User: How can a nanobody grip a site that mixes exposed hydrophobic side chains, positive charges and backbone groups needing hydrogen bonds? The target is a MarR family EPS-associated transcriptional regulator from Betaproteobacteria.

Target sequence: MAYCVQSLNAGAALDSISAEETHLRVLRLIEVNPEMSQRELAEALGVSLGKTNYCLKALLDRGLIKVQNFRNSKNKAAYAYYLTPEGMRRKAGLTAGFLKRKIAEYQLLKREIELLKAEAGRMTDTET

Starting nanobody: EVQLVESGGGLVQAGGSLRLSCVASGITINGLNFAWYRQPPGNERDWVATIVFDETNYADSVKGRFTVSRDNAKNTLYLQMNSLEPEDTATYYCWDKDYDIWGQGTLVTVSS

Predicted structure:
Amino acid sequence: MAYCVQSLNAGAALDSISAEETHLRVLRLIEVNPEMSQRELAEALGVSLGKTNYCLKALLDRGLIKVQNFRNSKNKAAYAYYLTPEGMRRKAGLTAGFLKRKIAEYQLLKREIELLKAEAGRMTDTET
Amino acid sequence: EVQLVESGGGLVQAGGSLRLSCVASGITINGLNFAWYRQPPGNERDWVATIVFDETNYADSVKGRFTVSRDNAKNTLYLQMNSLEPEDTATYYCWDKDYDIWGQGTLVTVSS
Repeated sequence: MAYCVQSLNAGAALDSISAEETHLRVLRLIEVNPEMSQRELAEALGVSLGKTNYCLKALLDRGLIKVQNFRNSKNKAAYAYYLTPEGMRRKAGLTAGFLKRKIAEYQLLKREIELLKAEAGRMTDTET
Repeated sequence: EVQLVESGGGLVQAGGSLRLSCVASGITINGLNFAWYRQPPGNERDWVATIVFDETNYADSVKGRFTVSRDNAKNTLYLQMNSLEPEDTATYYCWDKDYDIWGQGTLVTVSS
């Protein structure tokens, strides 16, 4: 996934915002569902298996996630993905930044709605 | 269509070695999640080893004797089995977690 790699390596403003959101989704999916197959993760992300594989490899190489053996079980799940302490810090930073941006977007949308409500009220008053 | 085909099984004396192969078709093995399992006669399938990217893990009963590896150019997963014991006698299967696909297995018999 190009967004995962770009966010880890780049600071381009508009593409960085989209890539940071994708990174947060990847880290959240792994944290909540450590036993997901790469194919299941690709489906949840809406990208190809190859891009998912590339993104996971990049995160492993950067030390943000690790593969740990999950106890041998009859369901054959012998490994899982986990966030490292560095990965947890990265996720927390992305969460804070994303939250701040979403709050700003909400306030802007809220103001636009208030302006539309005021216009709709004036139109109603003049239609009598 | 994804298929896995194991080979390399046979009869071997205790203390001997064998290398099993699992050839994949319809999928590249690079970076995906694979495992080896074995089914001793009259018993359930037991996990043997796992490989995900460069991370490997082994059942306690085979640690230090078995090594899993892959050759991405040949799209093949390997199980190197050394210091074989009669208790290692089983049908060996490779398994792909991403597609939940099993091979048909290859029989290993270790004589005392």

Model: It has to cover nonpolar surface while replacing the water that polar groups give up. Each trial changes the binder and compares it with the incumbent, the best design so far. Every structure, gain, loss and tie here is a computational estimate, not a measurement. Numbering is sequential along each chain rather than by antibody convention.

User: Binder K97, in CDR3, hydrogen-bonds to the backbone of target E35 and rests on target Y79. What does K97→F do?

Model: Predicted binding is about the same, so the starting design stays. The ring lies against target A77, A78 and Y79, perhaps making up for the lost hydrogen bond.

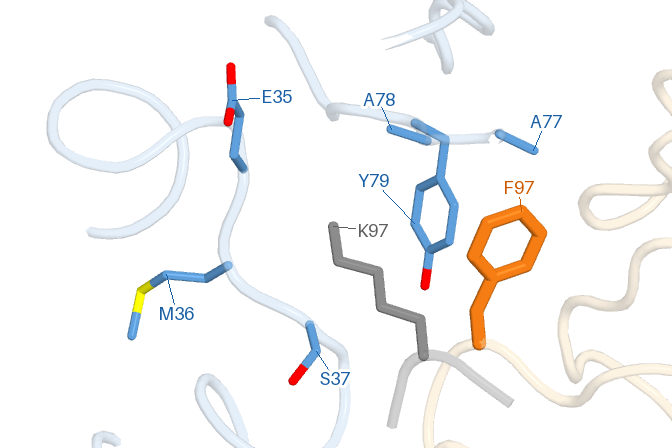
K97→F near target E35, A77, A78 and Y79, with the old side chain gray, the new one orange and target residues blue. Dashes in these pictures mark polar contacts in a single prediction; the text counts only contacts that most of the models share.

User: In CDR1, the backbone of G31 hydrogen-bonds to target Q38 and N53. What about G31→H?

Model: It is expected to make little difference. Histidine keeps those bonds and reaches target K57, but binder L32 leaves target Q38 and L49, possibly an even trade.

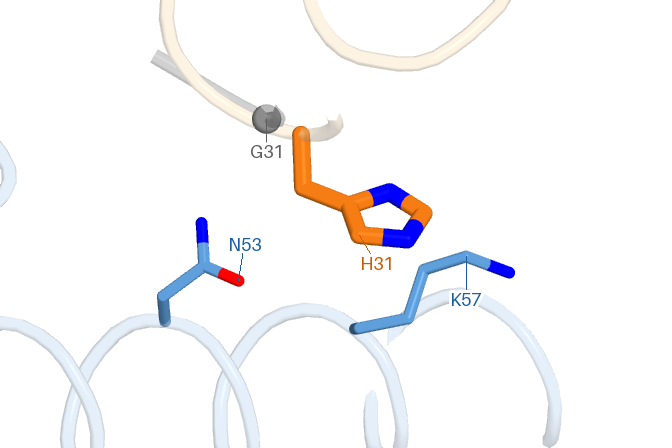
G31→H beside target N53 and K57.

User: And G31→R, at the same glycine?

Model: The predicted effect is neutral. The backbone bonds persist and arginine lies along target N53 and K57, while binder L32 again loses its contacts.

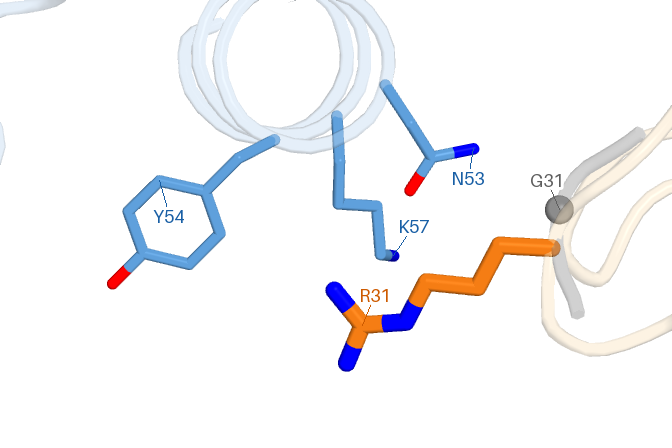
G31→R beside target N53, Y54 and K57.

User: In CDR2, V52 touches target V67 and Y79, and D54 forms a salt bridge with target K57. How do V52→I and D54→W fare together?

Model: They are predicted to diminish binding. No reliable placement emerges for this variant. Exchanging a charge partner for a bulky ring may be costly, but neither change is tested alone.

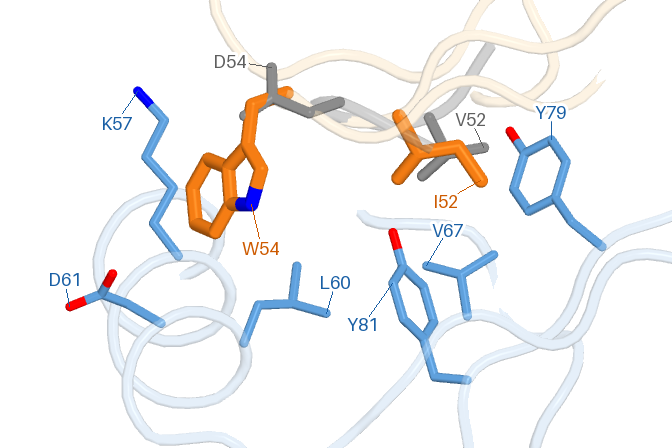
V52→I and D54→W near target K57, V67 and Y79.

User: Binder Y99 lies against target R39 and L49. What follows from Y99→L?

Model: It is expected to hurt. The new contacts are uncertain, though leucine may cover the arginine less well than a flat aromatic ring does.

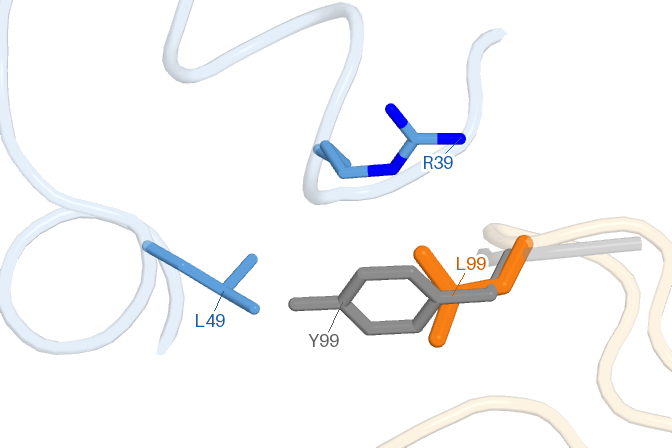
Y99→L, overlaid on the earlier design's pose, near target R39 and L49.

User: What about G31→M, where the glycine backbone bonds to target Q38 and N53?

Model: Predicted binding holds level, so glycine stays. Methionine meets target L49 and G50, but the backbone bonds and binder L32's contacts disappear. Each replacement here seems to exchange one contact for another.

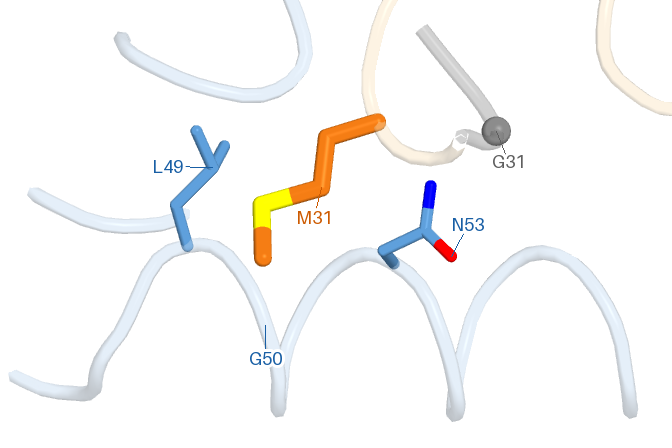
G31→M near target L49, G50 and N53, with the old binder overlaid on the new pose.

User: Binder F53 sits against a target helix at N53, L56, K57 and L60. What does F53→Y do?

Model: The change is predicted to diminish binding. With no dependable structure, the reason is tentative: the added hydroxyl may lack a partner among the leucines.

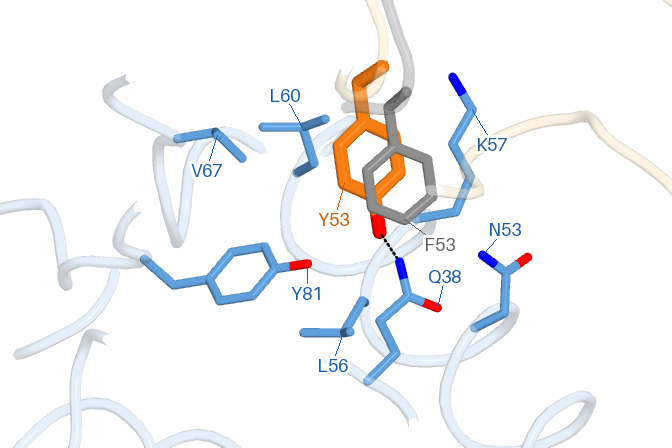
F53→Y among target N53, L56, K57 and L60.

User: Binder V52 touches target V67 and Y79, while binder D98 touches target S37 and Q38 and bonds to the backbone of Q38 and R39. What about V52→L with D98→E?

Model: The pair is predicted to boost binding and becomes the incumbent. Leucine extends the contact to target Y81, and glutamate keeps the backbone bonds. Binder E55, T56 and N57 gain backbone hydrogen bonds with target Y79. Fuller hydrophobic coverage may contribute, but the credit cannot be divided.

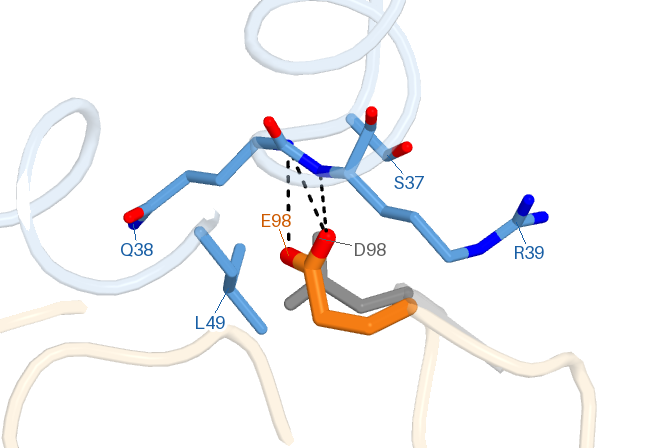
D98→E beside target S37, Q38 and R39.

User: Binder N57 now touches target N69 and bonds to Y79. Binder K97 bonds to target E35 and touches S37 and A78. How about N57→L with K97→Y?

Model: Together they are expected to hurt. Leucine retains only the target N69 contact, while tyrosine bonds to N69 and covers target A77 through Y79. Binder T50 loses target Y79 and binder L52 loses target Y81, so the new contacts may displace more useful ones.

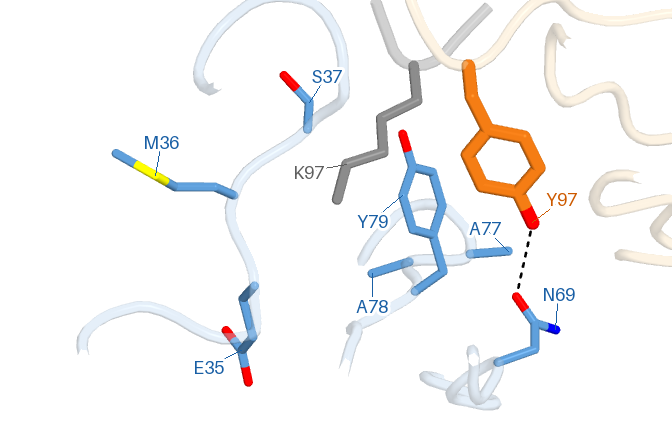
K97→Y near target N69, A77, A78 and Y79.

User: What if that lysine, with the same contacts, undergoes K97→N alone?

Model: This is expected to help, and it carries forward. Asparagine only grazes target S37, N72 and A78. Elsewhere, binder N33 meets target Y79, the hydrogen bonds around Y79 rearrange, and binder D100 pairs with target K74. A short, neutral side chain may let its neighbors settle against this basic surface.

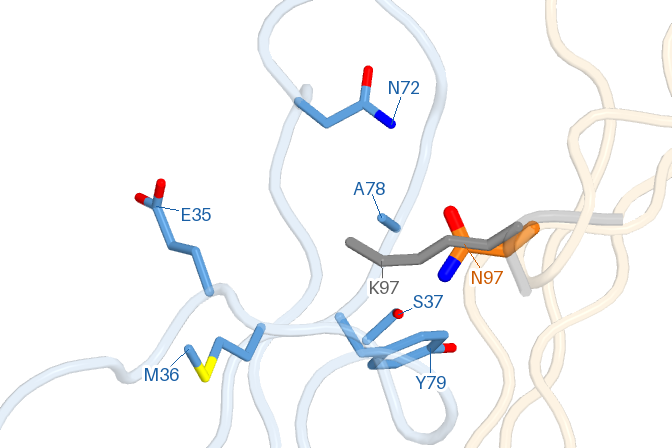
K97→N near target E35, S37, N72 and A78.

User: Binder D100 now forms salt bridges with target K74 and K76. What does D100→Q do?

Model: It is predicted to boost binding, giving a new incumbent. Glutamine has no lasting target contact, but binder N33 and T50 gain hydrogen bonds to the backbone of target A77, and binder W47 meets target K76. Exposed salt bridges often contribute little, and releasing these may let the target loop sit more favorably.

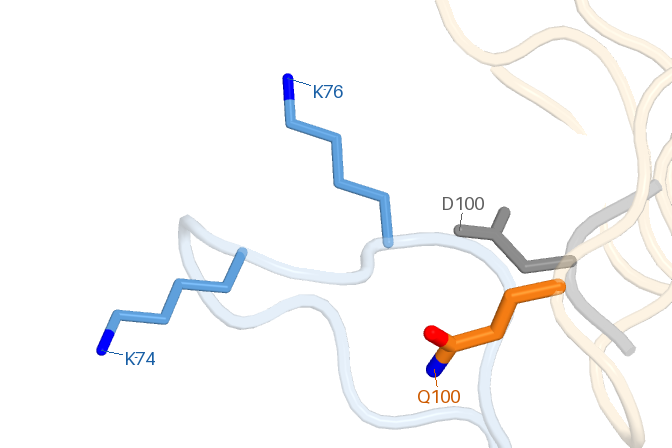
D100→Q near target K74 and K76.

User: Binder L52 covers target V67, Y79 and Y81, and binder Y99 rests on target R39. What about L52→V with Y99→F?

Model: They are predicted to diminish binding sharply. Phenylalanine still meets target R39, but valine misses Y81, and binder N33 and T50 lose their bonds to target A77. Shorter reach could explain this, although the missing hydroxyl may also matter.

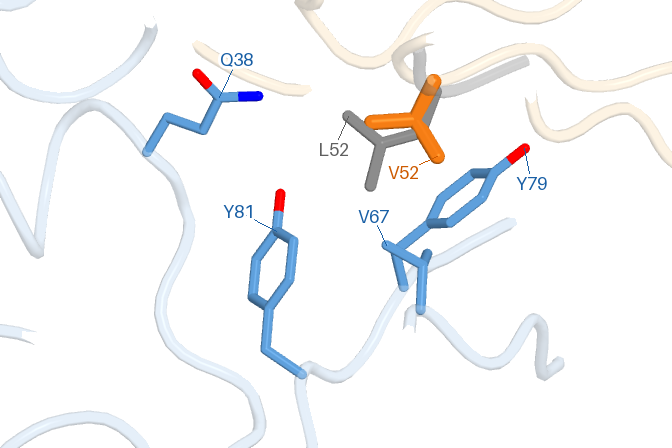
L52→V beside target V67, Y79 and Y81.

User: Binder A35 just brushes target A77, and binder E98 bonds to the backbone of target Q38 and R39. How do A35→D and E98→T fare?

Model: The pair is expected to hurt greatly, and its placement is unresolved. Aspartate might bury a charge, or threonine might fall short of the target backbone.

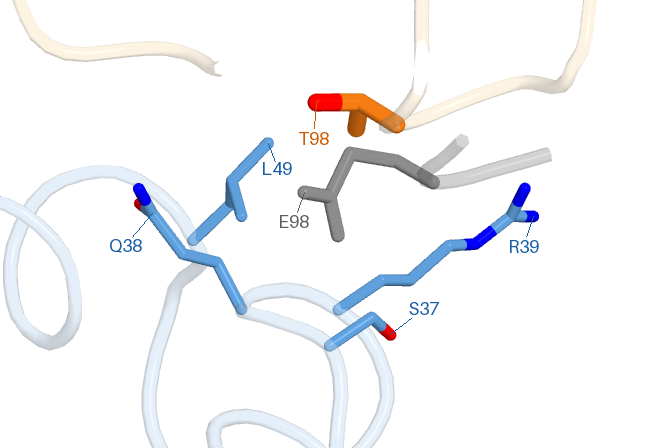
E98→T beside target S37, Q38 and R39.

User: In the incumbent, N97 hydrogen-bonds to target N75. What happens with N97→L?

Model: It is predicted to diminish binding substantially. Leucine contacts target A77, A78 and Y79, while binder N33 and T50 lose their A77 bonds. As with the aromatic replacements here, covering this patch brings no net gain, perhaps because it disturbs neighboring contacts.

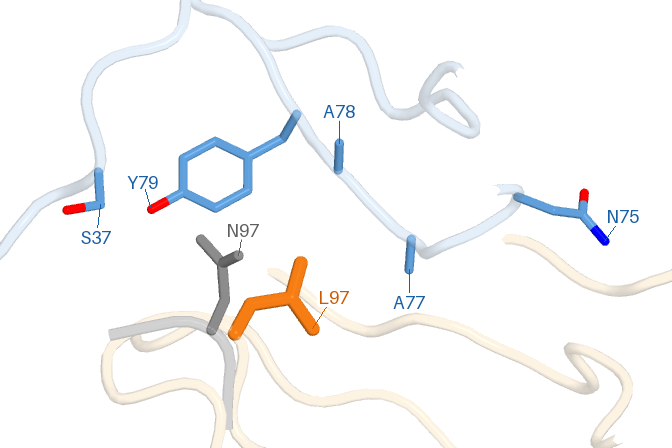
N97→L near target N75, A77, A78 and Y79.

User: Binder T50 touches and hydrogen-bonds to both target A77 and Y79. What about T50→Y?

Model: That is expected to hurt badly. Tyrosine touches target N69 and A77 without those bonds, and binder E55 loses its packing against target V67 and Y79. The ring is probably too large for this position.

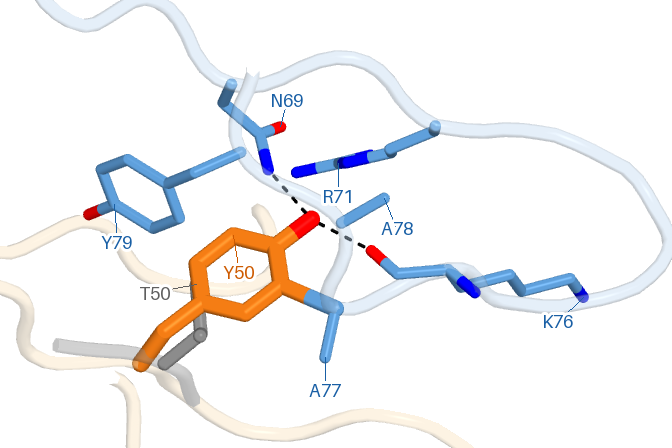
T50→Y near target N69, A77 and Y79.

User: And L52→F, where leucine covers target V67, Y79 and Y81?

Model: It is predicted to diminish binding. Phenylalanine reaches the same residues, but binder T50 loses its bond to target A77, suggesting that the rigid ring shifts the fit nearby.

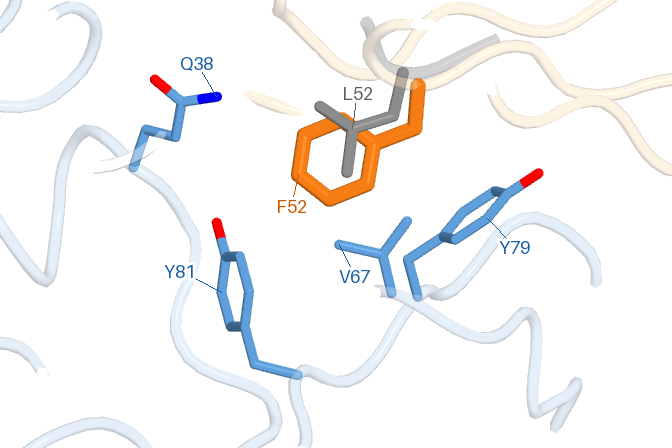
L52→F beside target V67, Y79 and Y81.

User: Binder N33 bonds to the backbone of target A77 and leans on Y79. What does N33→P do?

Model: Proline is expected to hurt severely. It still touches target Y79 but cannot donate a hydrogen bond, and binder T50 also loses its A77 bond. Both lost bonding and a constrained backbone could contribute.

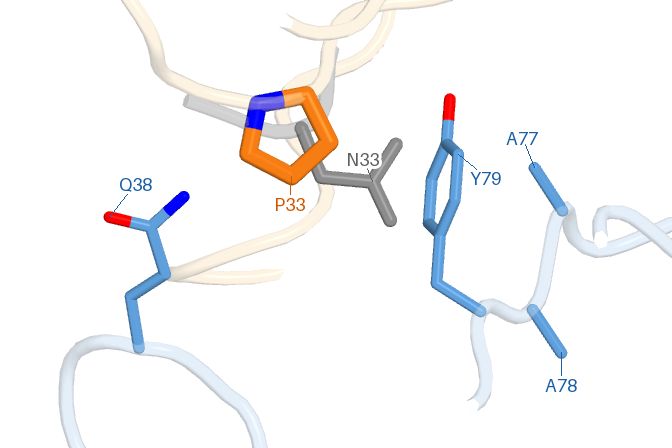
N33→P near target A77, A78 and Y79.

User: What about A35→L, at the alanine that lightly contacts target A77?

Model: The change is predicted to diminish binding greatly. Leucine presses on A77, while binder N33 loses target A77 and Y79, and binder W47 loses target K76. The extra bulk may push the loop away.

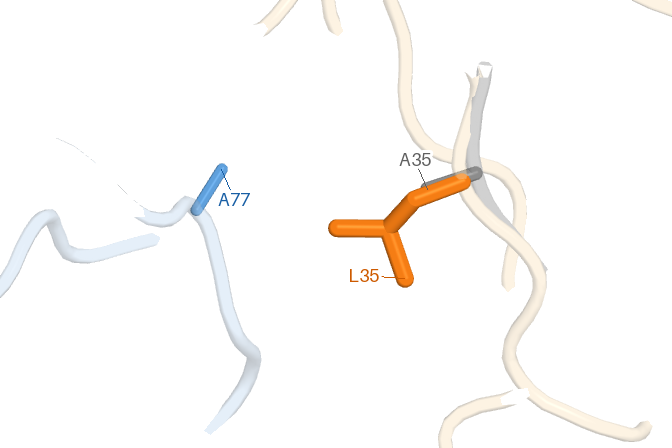
A35→L beside target A77.

User: Binder L32 touches target Q38 and L49, and binder L52 covers target V67, Y79 and Y81. How does L32→V with L52→F fare?

Model: The combination is expected to hurt heavily. Valine only skims target Q38 and N53, while phenylalanine keeps leucine's partners. Since L52→F alone costs less, shortening binder L32 probably adds to the damage.

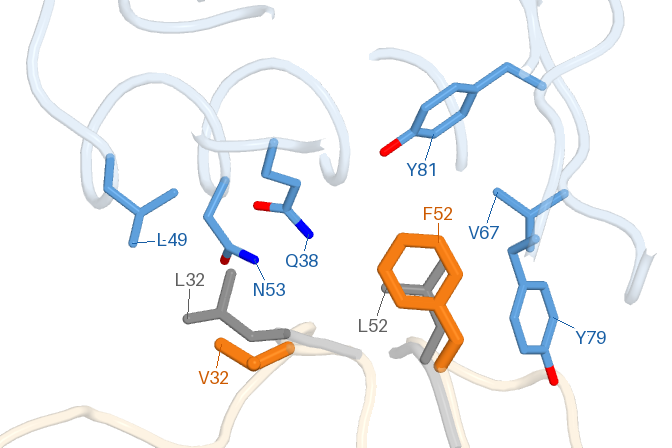
L32→V and L52→F near target Q38, L49, V67, Y79 and Y81.

User: Which design comes out best overall?

Model: It carries V52→L, K97→N, D98→E and D100→Q, which together are predicted to boost binding greatly over the start. Confidence in its modelled interface is moderate.

Final sequence: EVQLVESGGGLVQAGGSLRLSCVASGITINGLNFAWYRQPPGNERDWVATILFDETNYADSVKGRFTVSRDNAKNTLYLQMNSLEPEDTATYYCWDNEYQIWGQGTLVTVSS

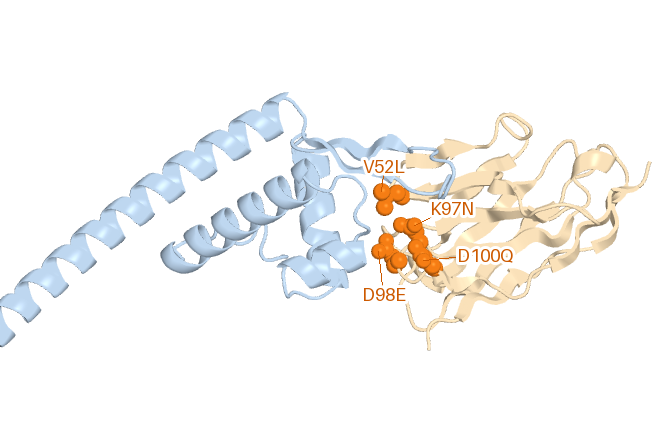
The whole final complex, with the target pale blue, the binder pale orange and side chains that differ from the start as orange spheres.

User: What does this target want from a binder?

Model: The predictions favor well-sized hydrophobic side chains: binder L32 against target Q38 and L49, binder L52 across target V67, Y79 and Y81, and binder F53 against target L56 and L60. Aromatic binder Y99 covers target R39, and framework W47 supports the target loop at R71, K76 and A77.

They also favor compact polar residues, binder N33 and T50, bonding to the backbone of target A77. Among the acids, binder E98 meets the backbone of target Q38 and R39, and binder D54 pairs with target K57. Binder position 35 does best small, with neutral amides at 97 and 100, and enlarging 31 offers no predicted benefit.

The binder changes to avoid are bulk at 35 or 50, a ring at 52, tyrosine at 53, proline at 33, leucine at 97 or 99, and probably a shorter side chain at 32. Added packing appears a poor trade here when it costs the hydrogen bonds to target A77.